# Engineering a nanobody against a bacterial aldolase

A tryptophan on a β-strand, next to a helix bearing lysines and an isoleucine, marked the binding site on the target, 2,4-dihydroxyhept-2-ene-1,7-dioic acid aldolase from Gammaproteobacteria. The binder was a nanobody of 116 residues.

Target sequence: MADCSAVIATSNGLGYLKKLCIHFAQKVEADWQDHSGYVQFAMGRCELSATDGQLAVRCRADNDHDLQLVADTVKSHFDRFAVRDRLVLHWD

Starting nanobody: QLQLVESGGGLVQAGGSMRLSCAASGSISTDLMGWHRQAPGKQRELVAAISRSSTYDDDSVKGRFTISRDNTKNTVYLQMNSLKVEDTAVYYCARQLLGAPGFPYWGQGTQVTVSS

In silico complex, binder last:
């Protein structure tokens, strides 16, 4: 089991959480409730939580290769969605 | 048999308002529901979604469209305000069952035409 995580400082964490979840929900199992959300990819899972001033993202997979696929997919979408806020997701 | 039936579309002047309804044949209380639209020659796009108690509206309709759900009537609504000619499209209601991938259940669509 491999994982990675990131925390992004933003006042729009819930907005990004919803946007990521609904975008992927059109293709895979994904949803959100309150301030938490998830995306279930074929190769792994991404979980998101929004608190005051930040968005936390955690990806998990069975191995490092699949983890990289999940993490790259989540990062590429977040970075594209957040261009106007000049935010970039950096894994810890 | 699960069915979704949209209604409420029609012709409206720019700046006007319209409310769409989507009646489901069974309970939708735990489902992710979405309104999508498809303009002529364009790809279908999500404009609003509602999870159990929280909503999303796409940037293209931000602040103008409101999705809501009445679980006692198994009905989802789309209130559309400040309509623009660019909102002209066939509007589809879609349903994702809890734990299922994608939006496998769709209605037949209702035409919304916004004239200048």
């Amino acid at each position: 089991m491999a994982d990675c995580s990131a925390v992004i400082a933003t006042s729009n964490g819930l907005g990004y959480l919803k946007k990521l979840c609904i975008h992927f929900a059109q293709k895979v199992e994904a949803d959100w409730q309150d301030h938490s959300g998830y995306v279930q990819f074929a190769m792994g899972r991404c979980e998101l939580s929004a608190t005051d001033g930040q968005l936390a993202v955690r990806c998990r997979a069975d191995n490092d290769h699949d983890l990289q696929l999940v993490a790259d997919t989540v990062k590429s979408h977040f970075d594209r969605f957040a261009v106007r806020d000049r935010l970039v997701l950096h894994w810890d | 048999q699960l069915q979704l039936v949209e209604s409420g579309g029609g012709l409206v002047q720019a700046g006007g308002s319209m409310r769409l309804s989507c009646a489901a044949s069974g309970s939708i209380s735990t489902d992710l529901m979405g309104w999508h639209r498809q303009a002529p020659g364009k790809q279908r796009e999500l404009v609003a979604a509602i999870s159990r108690s929280s909503t999303y509206d796409d940037d293209s309709v931000k602040g103008r469209f409101t999705i809501s759900r009445d679980n006692t009537k198994n009905t989802v609504y789309l209130q559309m305000n400040s309509l623009k000619v660019e909102d002209t499209a066939v509007y589809y209601c879609a349903r994702q069952l809890l734990g299922a991938p994608g939006f496998p259940y769709w209605g037949q669509g209702t035409q919304v035409t916004v004239s200048s």

All structures and outcomes here were computed, and none was measured. Residues are numbered sequentially along each chain, not by an antibody scheme.

In the starting model, the nanobody's CDR2 loop lay against target W32, K18 and K19, while CDR3 met the end of the helix around A25. Binder L32, L46, A49 and Y56 gathered around target I22. Each mutant was compared with the baseline, the best design up to that point.

## 1. Y56K/F103M

Binder Y56 rested against target K18, K19, I22 and W32, and F103 in CDR3 against target Q26. According to the prediction, the Y56K/F103M mutant bound far worse than the baseline, and it was dropped.

No reliable pose emerged. Lysine plausibly removed aromatic packing while bringing positive charge near the target's lysines, but F103M may also have contributed.

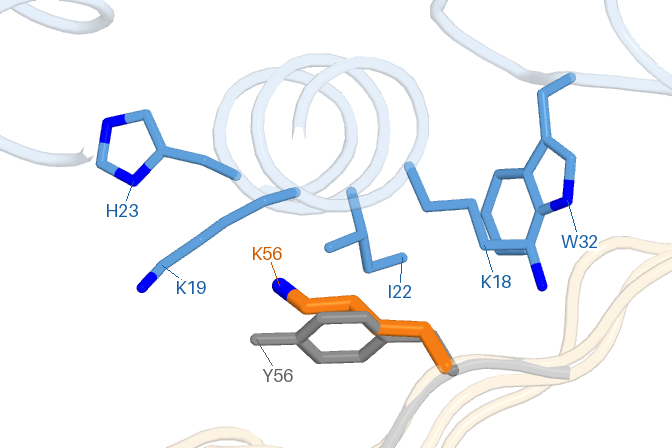
Y56K laid onto the baseline pose, with the old side chain gray, the new one orange, and target K18, K19, I22, H23 and W32 blue. Each close-up shows one of several predicted models, with close polar atoms joined by dashes; the text follows the consensus of the predictions, so the two can differ.

## 2. R52K/G102N

R52 in CDR2 only grazed target Q33, whereas G102 in CDR3 shared a main-chain hydrogen bond with target A25. Put simply, R52K/G102N was predicted to make the nanobody stick far less tightly, and neither replacement was kept.

The complex could not be modelled with confidence. Since R52K preserved the charge at a marginal contact, suspicion fell mainly on the loss of glycine.

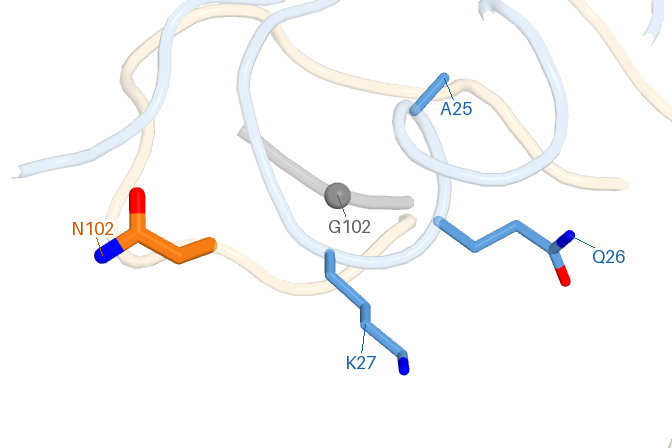
G102N laid onto the baseline pose beside target A25, Q26 and K27.

## 3. G102R

This mutant changed only binder G102, the main-chain partner of target A25. Introducing G102R brought a steep decline in predicted binding, so glycine stayed.

No dependable pose was found, but here the loss belonged to a single position. Backbones must approach closely to bond, and glycine, which lacks a side chain and adopts unusual backbone angles, probably allowed that approach.

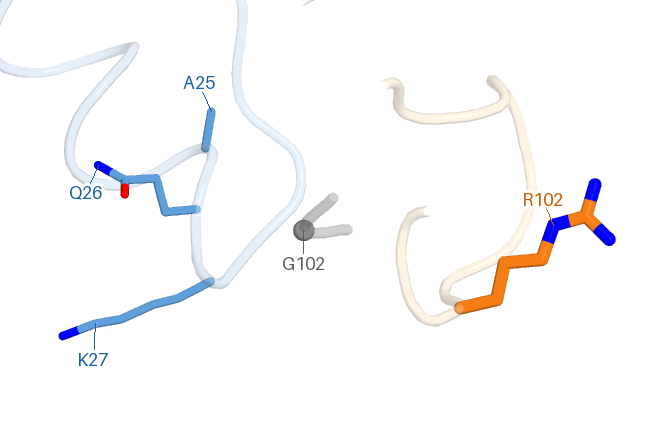
G102R superimposed on the baseline pose near target A25, Q26 and K27.

## 4. T55A/L98K

T55 in CDR2 hydrogen-bonded to target K18 through its backbone, and L98 in CDR3 had no consistent contact. T55A/L98K seemed to enhance predicted affinity, and this mutant became the baseline.

Binder A55 kept the bond to K18, which needed no threonine side chain, and K98 brushed target E29. New hydrogen bonds joined the backbone of binder G99 to E29, and that of G102 to the backbone of target V28. Lysine may have drawn CDR3 toward the acidic E29, although neither replacement was tested alone.

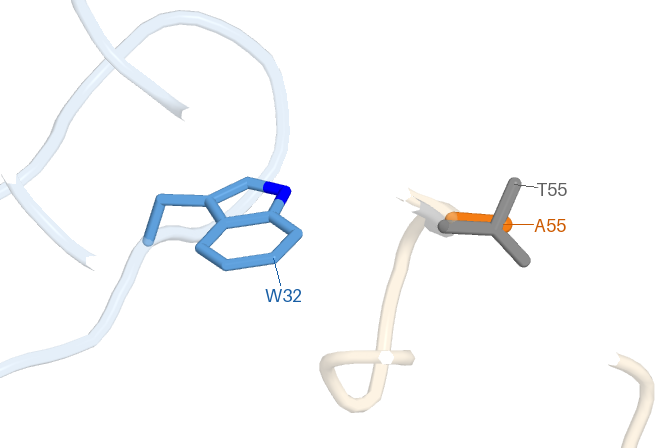
T55A shown with target W32.

## 5. Y56D/G99H

Binder Y56 still lay against target K18, K19, I22 and W32, and the G99 backbone bonded to target E29. The prediction had Y56D/G99H binding far worse than the baseline, which stood.

D56 made no lasting contact, while H99 hydrogen-bonded to E29. Binder L32 left target I22, and S51 lost a hydrogen bond to target W32. Binder R52 traded its bond to target Q33 for a salt bridge with D31. Aspartate might have suited the nearby lysines, so the result suggested that ring packing mattered more than charge, with the share of G99H unresolved.

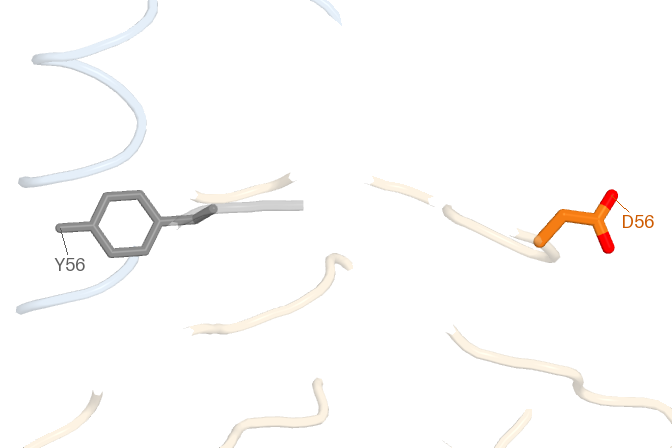
Y56D, with the earlier binder laid onto the new pose.

## 6. S53N/Y56W

In CDR2, S53 touched target Q33 and bonded to the backbone of D34, while Y56 spanned the target's helix and W32. In short, S53N/Y56W was expected to make the nanobody stick less tightly, and it was set aside.

N53 had no stable contact. W56 still reached target I22 and W32, but no longer K18 or K19. Binder S51 exchanged a bond to W32 for one to target D31, and G102 lost its bond to target V28. Retaining an aromatic ring may explain why this loss was milder than those involving Y56K or Y56D, though the accompanying replacements differed.

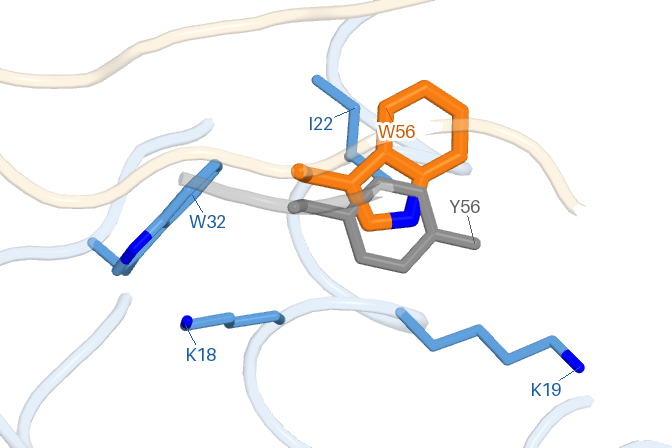
Y56W among target K18, K19, I22 and W32.

## 7. S51M

S51 in CDR2 nestled against target W32 and hydrogen-bonded with it, including to its backbone. With S51M came a large decline in computed binding, and serine was retained.

The mutant's pose was uncertain. Methionine lacks a hydroxyl and is much longer, so it probably both removed the hydrogen bonding and crowded the target's strand.

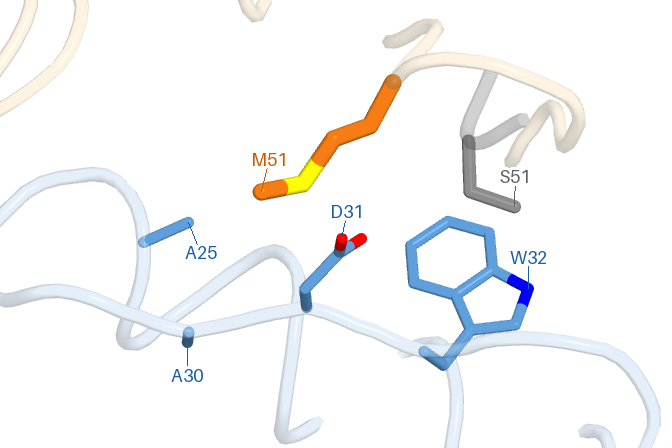
S51M beside target A25, A30, D31 and W32.

## 8. S54F

S54 in CDR2 linked target K18 and W32 through hydrogen bonds. S54F appeared to diminish modelled affinity greatly and was discarded.

No trustworthy pose was obtained. A phenyl ring cannot reproduce serine's hydrogen bonds, and it was probably too large for the space between these residues.

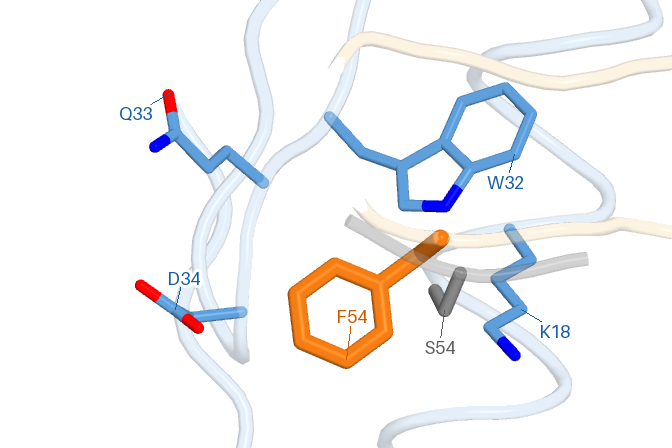
S54F with target K18, W32, Q33 and D34.

## 9. G99I

G99 in CDR3 used its backbone to bond to target E29. According to the prediction, the G99I mutant bound far worse than the baseline, so G99 remained.

The nanobody could not be placed reliably. Isoleucine has the same backbone bonding groups, which suggested a problem of shape: its branched side chain may have restricted the loop's turn.

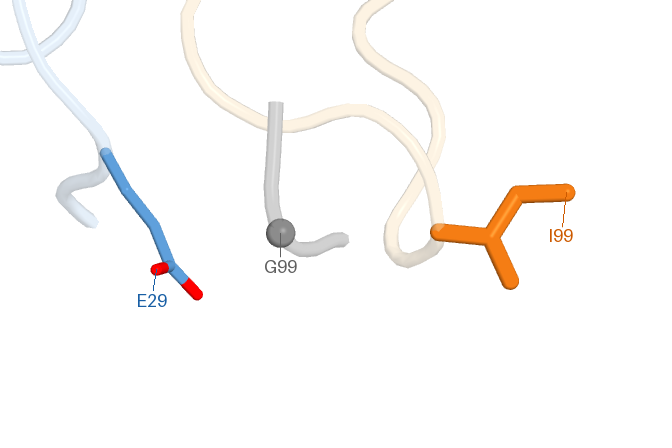
G99I laid onto the baseline pose next to target E29.

## 10. K98I/G102M

Binder K98 lightly touched target E29, and G102 bonded to the backbones of target A25 and V28. Put simply, K98I/G102M made the modelled nanobody stick far less tightly, and the baseline was unchanged.

There was no convincing pose to inspect. A side chain at position 102 could account for the loss, as with G102R, but removing the positive charge near E29 may have added to it.

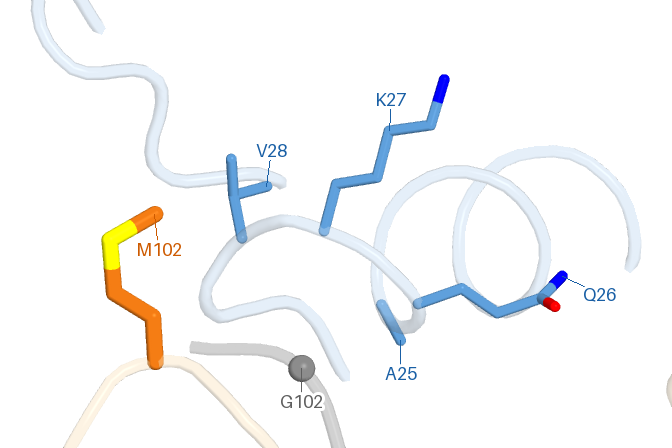
G102M overlaid on the baseline pose with target A25, Q26, K27 and V28.

## 11. L97I/A100H

Within CDR3, L97 had no persistent contact, and A100 skimmed target V28 and E29. Introducing L97I/A100H gave an improvement in predicted binding, and both replacements entered the baseline.

I97 likewise made no regular contact, H100 only grazed E29, and binder R52 lost its hydrogen bond to target Q33. The contacts did not explain the gain.

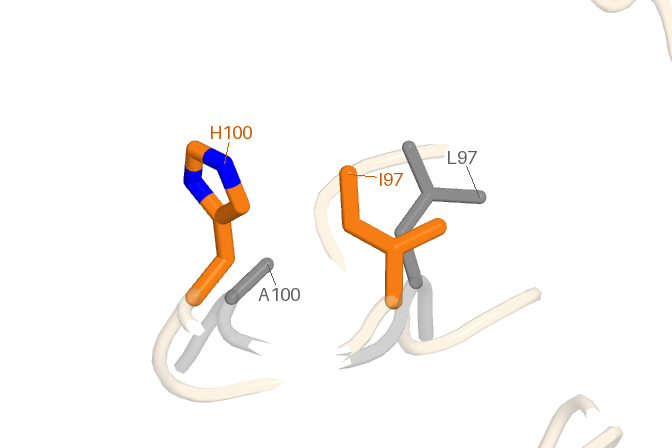
The binder replacements A100H and L97I in close-up.

## 12. S54A/G102N

Binder S54 bonded to target K18 and W32, and in this baseline G102 bonded to the backbone of target V28. S54A/G102N seemed to diminish predicted affinity sharply and was not carried forward.

The pose was unresolved. Alanine removed the hydroxyl, but every earlier mutant lacking G102 had also fared badly, so the cost of S54A itself remained unknown.

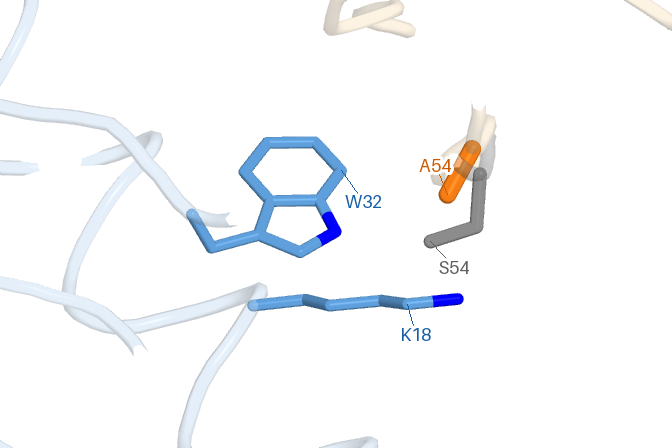
S54A near target K18 and W32.

## 13. Q96H

Q96 in CDR3 hydrogen-bonded to the target backbone at A25, V28 and A30. By the prediction, the Q96H mutant bound better than the baseline, and it took over that role.

H96 kept the bonds to A25 and A30, gave up the one to V28, and settled against target A25 and E29. Binder G102 regained its main-chain bond to A25. The imidazole ring probably suited this stretch because it combined hydrogen bonding with a flat, rigid packing surface.

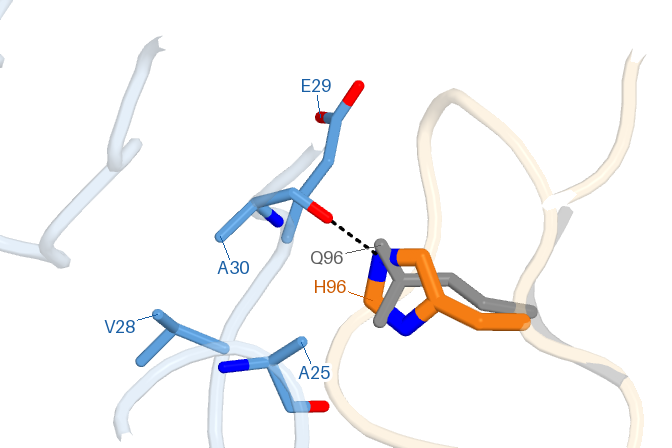
Q96H among target A25, V28, E29 and A30.

## 14. S53H/G102M

Binder S53 lay against target Q33 and D34 and bonded to the D34 backbone, while G102 paired with target A25 and V28. In plain terms, S53H/G102M was predicted to loosen binding greatly, and it was rejected.

No credible pose resulted. The recurring loss of G102 was a sufficient explanation, so little could be inferred about histidine at position 53.

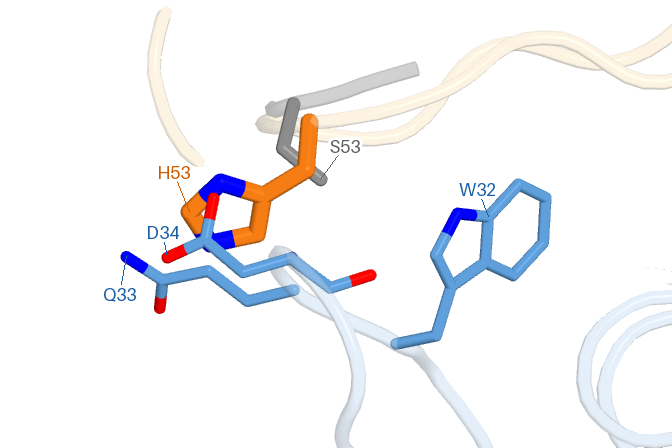
S53H laid onto the baseline pose beside target W32, Q33 and D34.

## 15. S54Y

Here binder S54, the hydrogen-bonding partner of target K18 and W32, was replaced alone. Introducing S54Y produced a large decline in computed binding, so serine stayed.

Y54 leaned on target W32, Q33 and D34 without making serine's bonds. Binder S53 lost its packing against Q33 and its bond to D34, and S51 lost a bond to W32. New bonds from binder S51 and R52 to target D31 and Q33, respectively, did not compensate. As with phenylalanine, the ring was probably too bulky, and it carried its hydroxyl too far out to substitute.

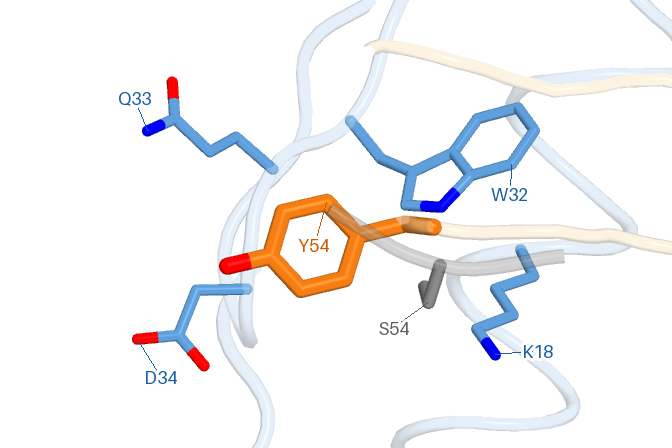
S54Y with target K18, W32, Q33 and D34.

## 16. S51P

Binder S51 still held target W32 through close packing and hydrogen bonds. S51P seemed to reduce modelled affinity severely and was not adopted.

The model gave no firm placement. Proline is compact, so length could not explain both this result and S51M. The missing hydroxyl was a likely common cause, and proline may also have distorted CDR2.

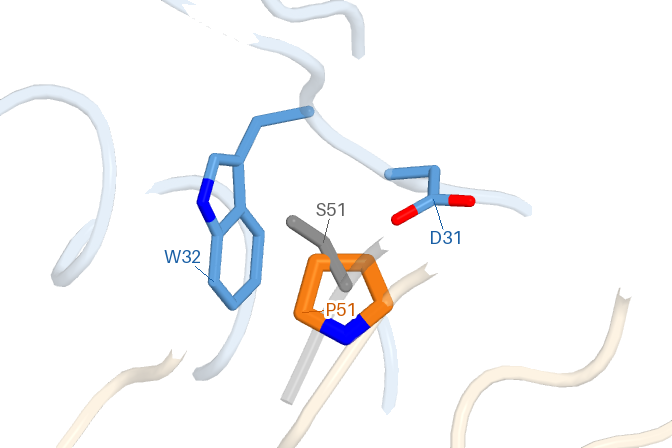
S51P beside target D31 and W32.

## 17. T30K/S51M

T30 in CDR1 made only glancing contact with target D31, while binder S51 bonded to target W32. According to the prediction, T30K/S51M bound far worse than the baseline, which was kept.

The pose shifted, and K30 found no steady partner. M51 pressed against target A25, D31 and W32 without hydrogen bonding, and binder L32 lost contact with D31 and W32. Binder R52 gained a salt bridge with target D31, yet the outcome matched that of S51M alone, suggesting that methionine pushed the nanobody out of position.

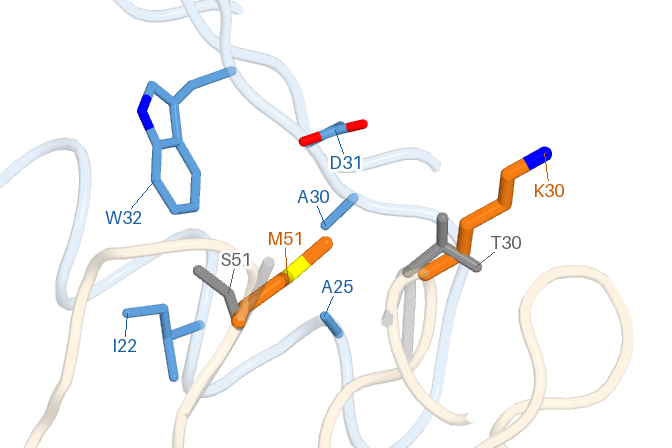
S51M and T30K, with the earlier binder laid onto the new pose, near target I22, A25, A30, D31 and W32.

## The resulting design

The best design was mutant 13, which carried T55A/Q96H/L97I/L98K/A100H. It was predicted to bind far better than the starting nanobody, and its interface was modelled with confidence.

Final sequence: QLQLVESGGGLVQAGGSMRLSCAASGSISTDLMGWHRQAPGKQRELVAAISRSSAYDDDSVKGRFTISRDNTKNTVYLQMNSLKVEDTAVYYCARHIKGHPGFPYWGQGTQVTVSS

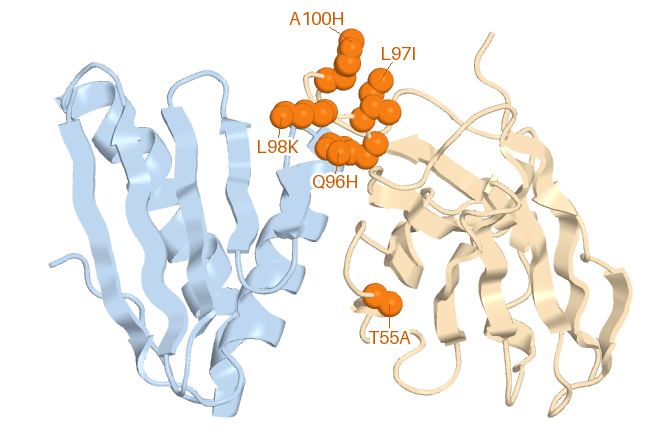
The whole final complex, with the target pale blue, the binder pale orange and the side chains that differ from the start as orange spheres.

## What the predictions favored

Around target W32, the predictions favored small hydroxyl side chains in CDR2. Single replacements supported serine at binder positions 51 and 54, while the evidence for S53 came only from double mutants. Along the helix, binder L32, L46, A49 and Y56 covered target I22, F103 lay against target A25 and Q26, and D59 formed a salt bridge with target K19. Tyrosine appeared preferable at position 56, although it was never varied alone.

At the exposed target backbone from A25 to A30, the predictions favored glycine at binder positions 99 and 102 and histidine at 96. Binder A55, I97, K98 and H100 arrived in favorable pairs, so their individual contributions remained unknown.

The changes to avoid, on these predictions, were large side chains in place of the CDR3 glycines, methionine or proline at 51, and aromatic rings at 54. The predicted gains came from adjusting side chains with little target contact and from adding packing at position 96 while preserving hydrogen bonds to the target's backbone.